Editing a nanobody against an acyl carrier protein homolog

The binder covered a patch of helices and loops on an acyl carrier protein homolog from Mycoplasmopsis pulmonis, where hydrophobic side chains lay among acidic ones.

Target sequence: MAIKEWIITQLSKLTKNKITEESLFSEIGIDSLDLVEHVSDLEQHFDIEISDEELLNIKKVNDIIVLIEQKSK

Starting nanobody: QVQLQESGGGLVQAGGSLRLSCAASGGTFNFLAIGWFRQAPGKEREFVAASILGSDSTYYADSVRGRFTISRDNAKNTVYLEMNSLKPEDTAVYYCAAGIPRSRRYPSDIRVHFWGQGTQVTVSS

Here is the predicted structure of the unmutated complex.
């Protein structure tokens, strides 16, 4: 399954709002604490490490997808 | 390069009210806990209140619960602390802080990445 499909599936479990790659985290009703708690699951699934600085720069769903693609080469 | 700028501090009589503002620039708040800490002379910096981005969740220290209200205006990238029923014990330098929340059990446990310069609040009897 593609990275985009997996990420949208996981995020859709955390909110009733529709999630696309263009969705803004400020608008989709996902608590930042829920997101932070799931970061280790994401890191294990893709075998990557995400820093706090990288997390702080994420604004929309596509930013996570791009970050994972960059780290999974 | 998140930068935090506090304002609104000053001298107020006991029982009075004051509103602090913290304007944020240079970053994103999508994964942030943003809030307020304070430090009285000779004491350690202590948690006051926090807002968790992405939900309506707000958290308060027991000493201010029911008297202080944290809110924010995302259009202005500004967080507010409404302080009511002020006591001399509330006298401190108040710091805006932004970071990543660590725990639902201990919402005051924020990994703070950015601090403001602080604003003095003095409550006279």
């Amino acid at each position: 399954m593609a990275i985009k499909e997996w990420i949208i599936t996981q995020l859709s479990k955390l909110t009733k709002n529709k999630i696309t790659e263009e969705s803004l985290f400020s608008e989709i009703g996902i608590d930042s604490l829920d997101l932070v708690e799931h970061v280790s699951d994401l890191e294990q699934h893709f075998d990557i490490e995400i820093s706090d600085e990288e997390l702080l720069n994420i604004k929309k769903v596509n930013d996570i997808i791009v970050l994972i693609e960059q780290k999974s080469k | 390069q998140v930068q935090l700028q506090e304002s609104g501090g000053g001298l107020v009589q006991a029982g009075g009210s004051l509103r602090l503002s913290c304007a944020a620039s240079g970053g994103t708040f999508n994964f942030l806990a943003i809030g307020w800490f304070r430090q009285a002379p000779g004491k350690e910096r202590e948690f006051v209140a926090a807002s968790i981005l992405g939900s309506d969740s707000t958290y308060y220290a027991d000493s201010v619960r029911g008297r202080f209200t944290i809110s924010r205006d995302n259009a202005k990238n500004t967080v507010y602390l409404e302080m009511n029923s002020l006591k001399p014990e509330d006298t401190a330098v108040y710091y805006c802080a932004a970071g990543i929340p660590r725990s639902r059990r201990y919402p005051s446990d924020i990994r703070v990445h950015f601090w403001g310069q602080g604003t003095q609040v003095t409550v006279s009897s």

Nothing was assayed: every structure and every effect on binding was computed. Numbering is sequential along each chain rather than by an antibody scheme. Each trial was compared with the baseline, the best design up to that point.

The first trial put leucine in place of the binder's Phe31 in CDR1 and tyrosine in place of its Phe114 in CDR3. The predicted effect on affinity was negligible, and neither edit was kept. Phe31 had rested against target Phe25, Leu35, Leu55 and Ile58, whereas leucine found no lasting partner. Tyr114 still met target Leu56. Why the lost packing cost so little was unclear.

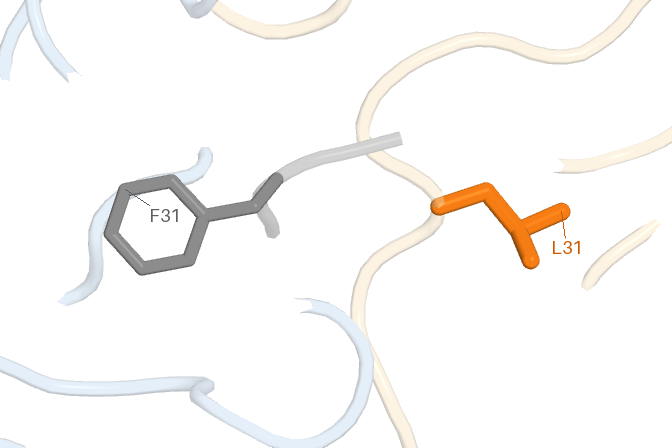
Leucine in place of Phe31, overlaid, with the old side chain gray and the new orange; target residues, blue in these close-ups, are too distant to appear. Only one of the repeated predictions is pictured each time, with dashes for its possible hydrogen bonds; the text goes by what most predictions agree on, which may be fewer bonds.

When proline was introduced in place of the binder's Gly54 in CDR2, predicted binding held steady, and the baseline stood. Glycine had only grazed the target, while proline lay against target Ser26 and Asp31. Losses in CDR1, including a hydrogen bond to the backbone of target Lys59, may have offset that gain.

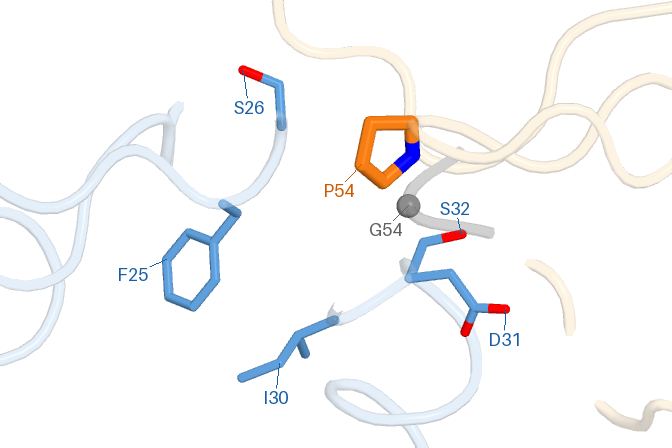
Proline in place of Gly54, with target Phe25, Ser26, Asp31 and Ser32.

For predicted binding, tryptophan in place of the same Gly54 was highly beneficial, and this variant became the baseline. The indole spread across target Phe25, Ser26, Asp31, Ser32 and Leu35, apparently covering hydrophobic surface beyond the reach of proline. CDR1 also rearranged its contacts, with the backbone of binder Leu32 gaining a hydrogen bond to target Ser32.

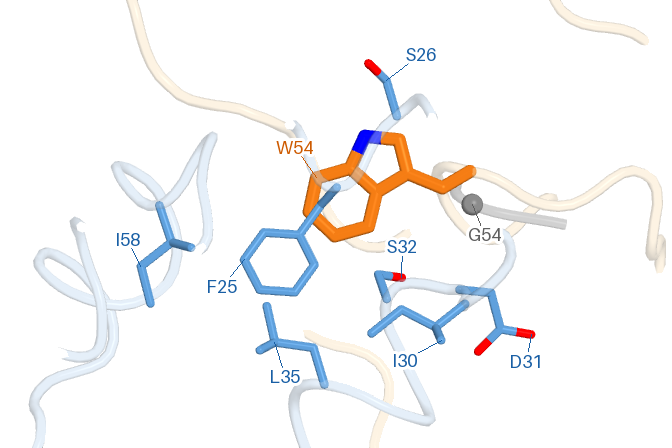
Tryptophan in place of Gly54, with target Phe25, Ser26, Asp31, Ser32 and Leu35.

The next variant carried lysine in place of the binder's Ile52 in CDR2 and valine in place of its Ile100 in CDR3. It reduced predicted binding sharply and was discarded. Ile52 had touched target Asp31, and Ile100 had nestled among target Val36, Asp52, Leu55 and Leu56. The variant had no reliable placement on the target, so the effects of added charge and a shorter side chain could not be separated.

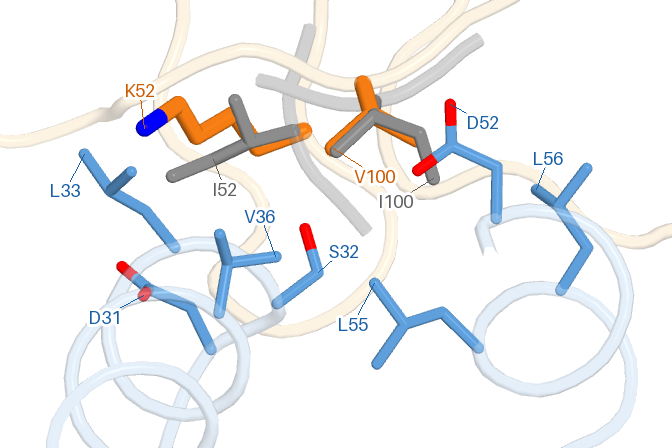
Lysine in place of Ile52 and valine in place of Ile100, on the baseline pose, with target Asp31, Val36, Leu55 and Leu56.

The thing to know about phenylalanine in place of the binder's Gly99, with leucine in place of its Ile100, was that the pair weakened the modelled interaction. Phe99 found no stable contact, and Leu100 kept target Asp52 and Leu55 but lost Val36 and Leu56. The binder shifted, perhaps because of the added ring or leucine's different branching, and both edits were dropped.

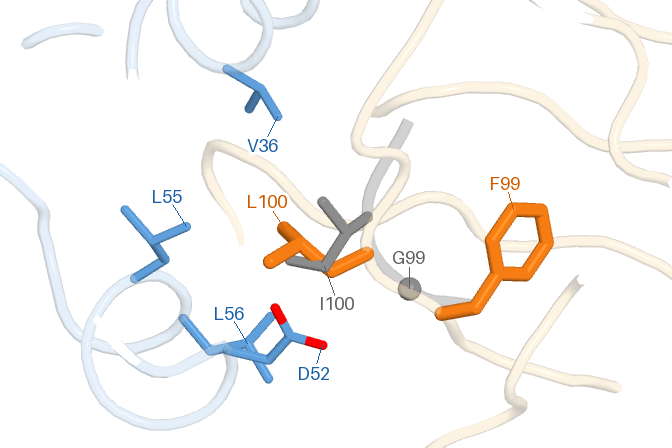
Phenylalanine in place of Gly99 and leucine in place of Ile100, with target Val36, Asp52, Leu55 and Leu56.

The expected effect on affinity of valine in place of the binder's Asn30 was detrimental, and the baseline stayed. Asparagine had hydrogen-bonded to the backbones of target Leu56 and Ile58. Valine, with no polar side-chain atoms, lay against target Phe25, Ile58 and Lys59 instead, which seemingly did not repay the lost bonds.

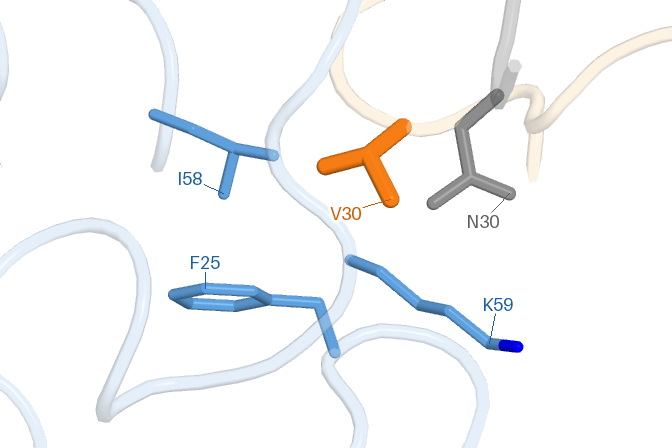
Valine in place of Asn30, overlaid, with target Phe25, Ile58 and Lys59.

When arginine was introduced in place of the binder's Leu32, predicted binding declined steeply, and the edit was rejected. Leucine had sat against target Ser32 and Leu55. No dependable complex emerged with arginine, suggesting that a long, charged side chain fitted poorly in this partly hydrophobic spot, despite the target's acidity.

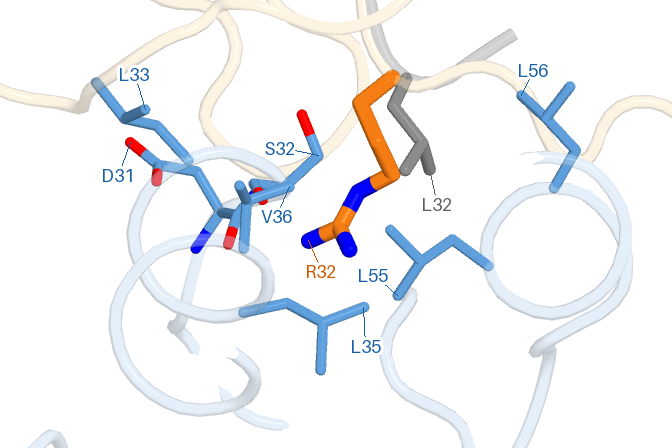
Arginine in place of Leu32, on the baseline pose, with target Ser32, Leu35, Val36, Leu55 and Leu56.

For modelled binding, glycine in place of the binder's Phe29 with phenylalanine in place of its Ile110 was beneficial, and both entered the baseline. Phe29 had leaned on target Glu53, Leu56 and Asn57, whereas glycine made only glancing contact. Position 110 had no consistent partner before or after, and binder Asn30 lost its bond to target Leu56. The contacts did not explain the gain.

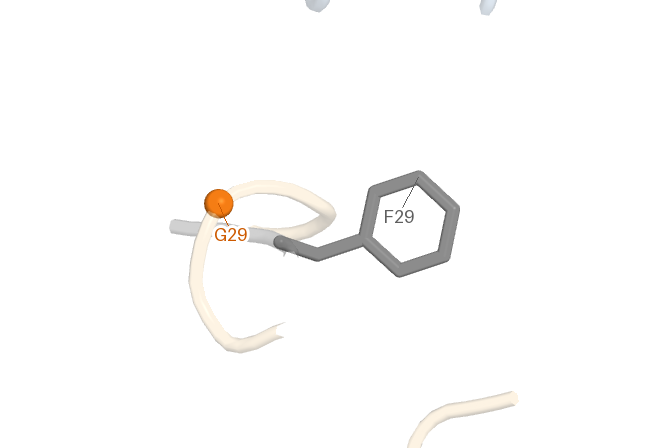
Glycine in place of Phe29, overlaid, with no target residue near enough to draw.

What tryptophan in place of the binder's Leu53 and serine in place of its Arg111 did to predicted binding was reduce it, so the pair was set aside. Trp53 kept the backbone-to-backbone hydrogen bond with target Ser32 but lost a second bond to that residue. Serine, short and neutral, gave up the salt bridge to target Asp52, a plausible source of the decline.

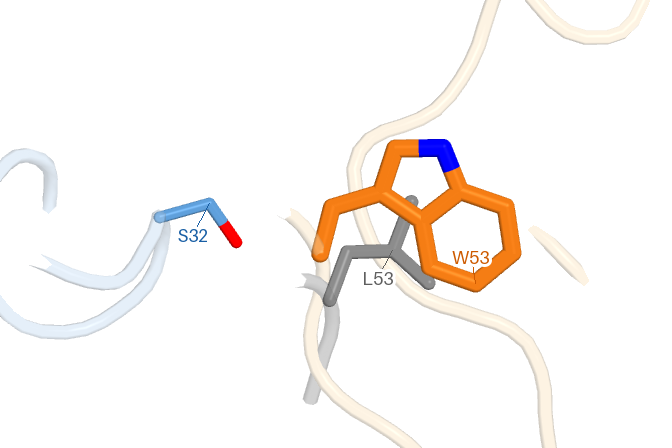
Tryptophan in place of Leu53, with target Ser32.

Tryptophan in place of the binder's Leu53 was then combined with tyrosine in place of its Phe31 and leucine in place of its Tyr59. Together they strengthened the predicted interaction and formed the new baseline. Trp53 now kept both bonds to target Ser32, and Tyr31, like the phenylalanine, only brushed target Leu56. Leu59 made a hydrophobic contact with target Leu33 that tyrosine had lacked, although no edit could be credited alone. Tryptophan at 53 was evidently tolerable, which cast further suspicion on the earlier loss of Arg111.

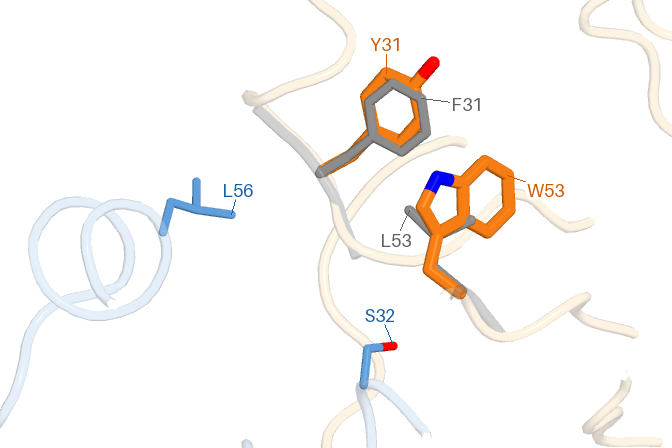
Tryptophan in place of Leu53 and tyrosine in place of Phe31, with target Ser32 and Leu56.

The computed effect on affinity of histidine in place of the binder's Leu59 was detrimental, so leucine stayed. The more polar ring scarcely reached target Leu33. This single edit supported the inference that leucine-against-leucine packing was useful here.

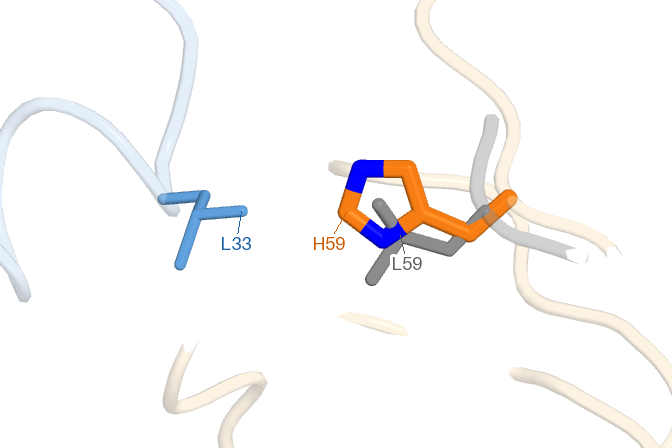
Histidine in place of Leu59, with target Leu33.

When glycine in place of the binder's Trp53 and arginine in place of its Ile100 were introduced, predicted binding fell greatly, and neither was kept. The variant could not be positioned with confidence. Glycine may have loosened the backbone that bonded to target Ser32, while arginine would have brought charge among target Val36, Leu55 and Leu56.

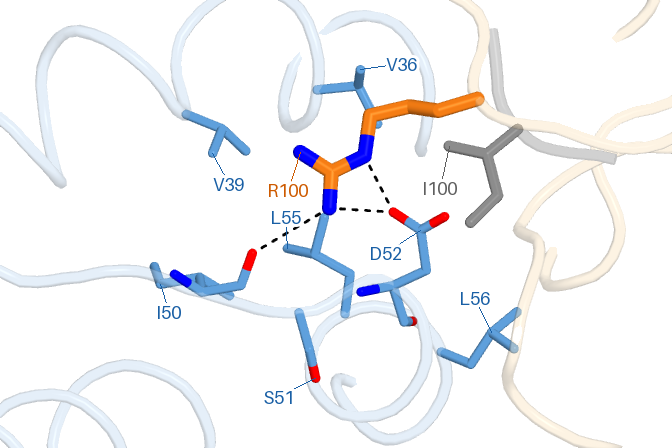
Arginine in place of Ile100, with target Val36, Asp52, Leu55 and Leu56.

For expected binding, valine in place of the binder's Ser55 with aspartate in place of its Ser103 was strongly detrimental, and the baseline held. Both serines had made only faint contact. Valine added packing on target Gly29, Ile30 and Asp31, but aspartate set a negative charge near target Glu37, and binder Leu59 lost target Leu33. Repulsion was a likely contributor, even though binder Arg104 regained a salt bridge to that glutamate.

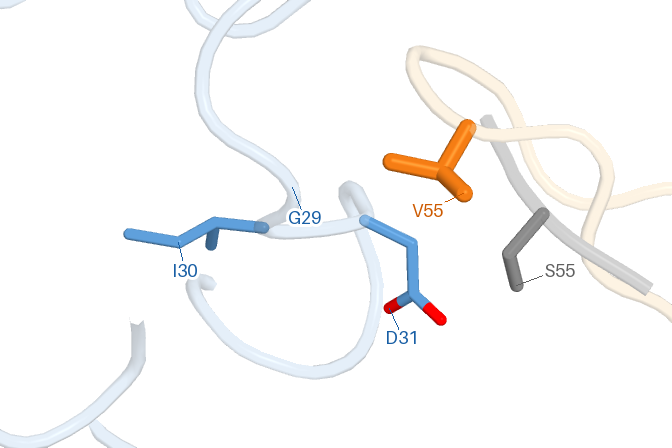
Valine in place of Ser55, with target Gly29, Ile30 and Asp31.

A variant with arginine in place of the binder's Tyr31 and tyrosine in place of its Leu32 reduced modelled binding greatly and was discarded. Arg31 gained a hydrogen bond to target Asn57 and packing on target Leu56. Tyr32, however, lost leucine's packing and backbone bond with target Ser32, and binder Ile52 and Trp53 also lost contacts there. The larger ring may have pried the loops away from that serine.

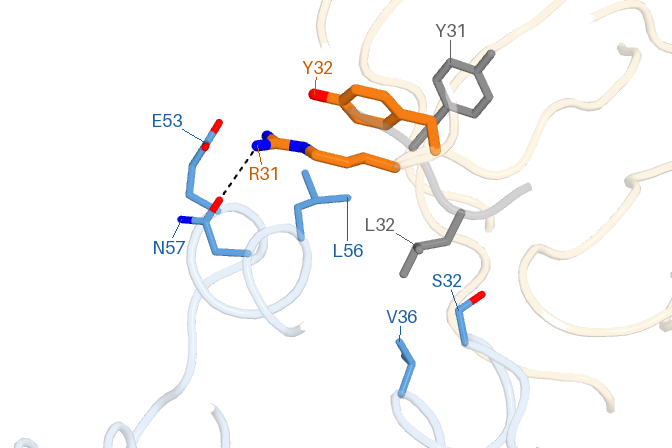
Arginine in place of Tyr31 and tyrosine in place of Leu32, with target Ser32, Leu56 and Asn57.

The thing to know about the binder with glycine in place of Asn30, tryptophan in place of Leu32 and histidine in place of Ile100 was that its predicted interaction was far weaker. It yielded no trustworthy complex and was dropped. Asn30 had by then only skimmed target Leu56, so replacing the two well-packed aliphatic residues with rings seemed the likelier cause.

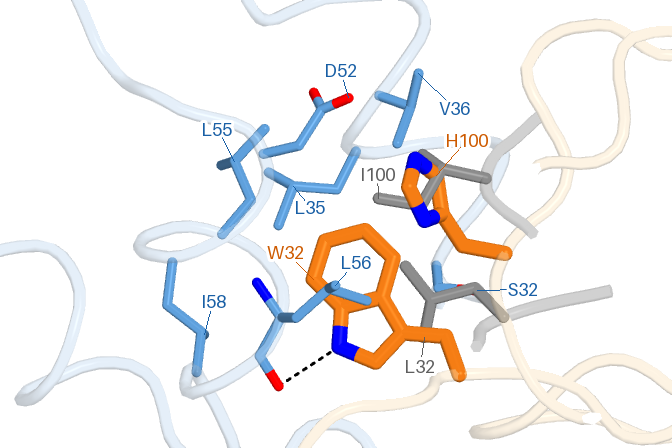
Tryptophan in place of Leu32 and histidine in place of Ile100, with target Ser32, Val36, Leu55 and Leu56.

The predicted effect on affinity of serine in place of the binder's Gly29 and tyrosine in place of its Ser57 was severely detrimental, and neither was retained. Ser29 gained a backbone hydrogen bond to target Lys59. Tyr57 lost the serine's hydrogen bond to target Asp31, and nearby binder Leu59 lost target Leu33, suggesting that a small hydroxyl side chain fitted better than a bulky one.

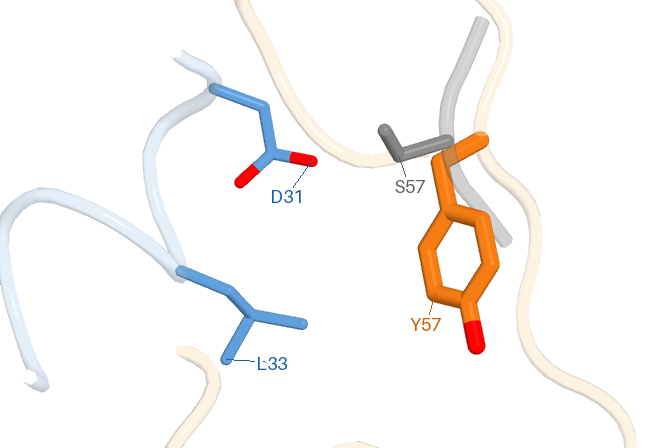
Tyrosine in place of Ser57, with target Asp31 and Leu33.

When the binder received leucine in place of Tyr31, lysine in place of Ser55 and arginine in place of His113, computed binding declined sharply, leaving the baseline unchanged. Leu31 had no regular partner, and Lys55 lay along target Gly29, Ile30 and Asp31 without a salt bridge. Arg113 traded histidine's hydrogen bond to target Asp52 for packing on target Leu56. Contacts with target Ser32 and Val36 also thinned, so added positive charge did not appear to replace specific pairings.

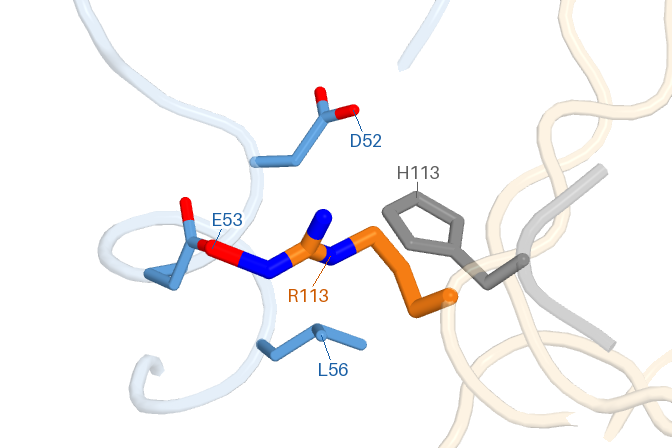
Arginine in place of His113, with target Asp52, Glu53 and Leu56.

For predicted binding, valine in place of the binder's Leu32, glutamate in place of its Ile52 and alanine in place of its Pro101 were together highly detrimental, and all were rejected. The variant's placement was uncertain. Glutamate would have brought like charge beside target Asp31, while the two smaller residues may have reduced packing on target Leu56 and Leu33.

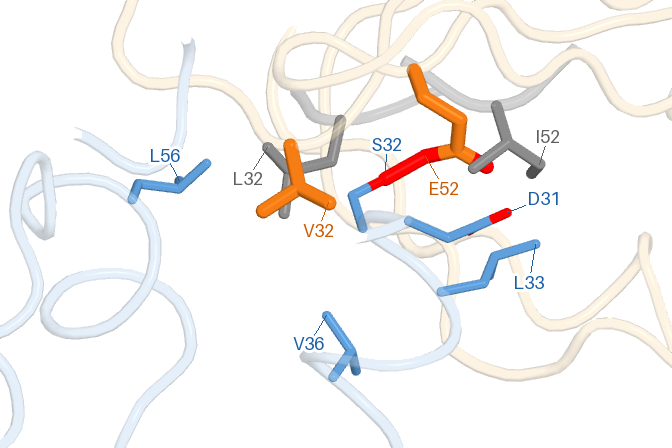
Glutamate in place of Ile52 and valine in place of Leu32, with target Asp31, Ser32, Leu33 and Leu56.

What the binder's combination of leucine in place of Tyr31, isoleucine in place of Leu32 and asparagine in place of Arg104 did to modelled binding was reduce it greatly, and it was not kept. No convincing arrangement was found. Neutral asparagine could not reproduce arginine's salt bridges to target Asp31 and Asp34, though the altered branching at binder position 32 may also have mattered.

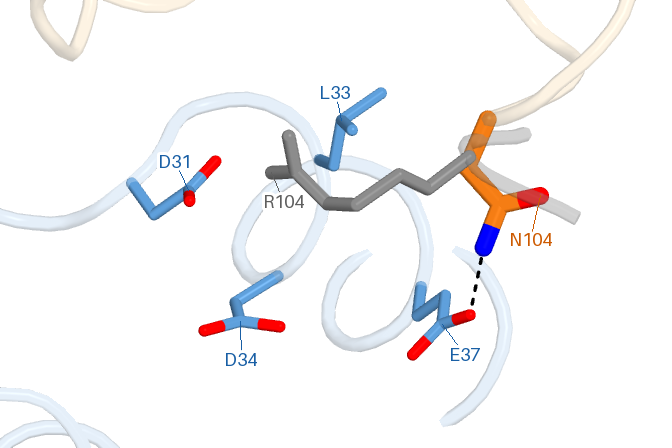
Asparagine in place of Arg104, with target Asp31, Leu33, Asp34 and Glu37.

The best design overall carried Gly29, Tyr31, Trp53, Trp54, Leu59 and Phe110. It was predicted to bind far better than the starting nanobody, with moderate confidence in the modelled interface.

Final nanobody: QVQLQESGGGLVQAGGSLRLSCAASGGTGNYLAIGWFRQAPGKEREFVAASIWWSDSTLYADSVRGRFTISRDNAKNTVYLEMNSLKPEDTAVYYCAAGIPRSRRYPSDFRVHFWGQGTQVTVSS

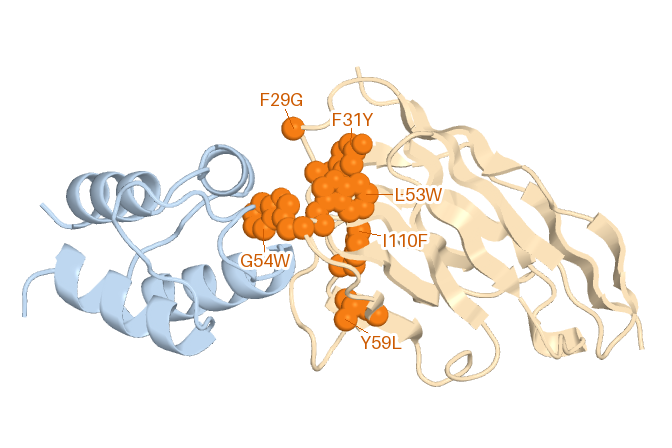
The final complex, with the target pale blue, the binder pale orange and side chains that differ from the start as orange spheres.

The predictions favored a binder with a large aromatic at position 54, covering target Phe25 and Leu35, and aliphatic side chains nearby: Leu59 on target Leu33, Ile52 along target Asp31 to Leu33, Leu32 on target Ser32 and Leu56, and Ile100 among target Val36, Leu55 and Leu56. The backbones of binder residues 32 and 53 held target Ser32. The target's acids were matched by binder Ser57 and Arg104 at Asp31, Arg104 at Asp34, and Arg102, Arg111 and His113 at Asp52. The predictions disfavored replacing binder Leu32, Ile52 or Ile100, adding negative charge beside the target's acids, and removing their polar partners, although most of that evidence came from combined edits.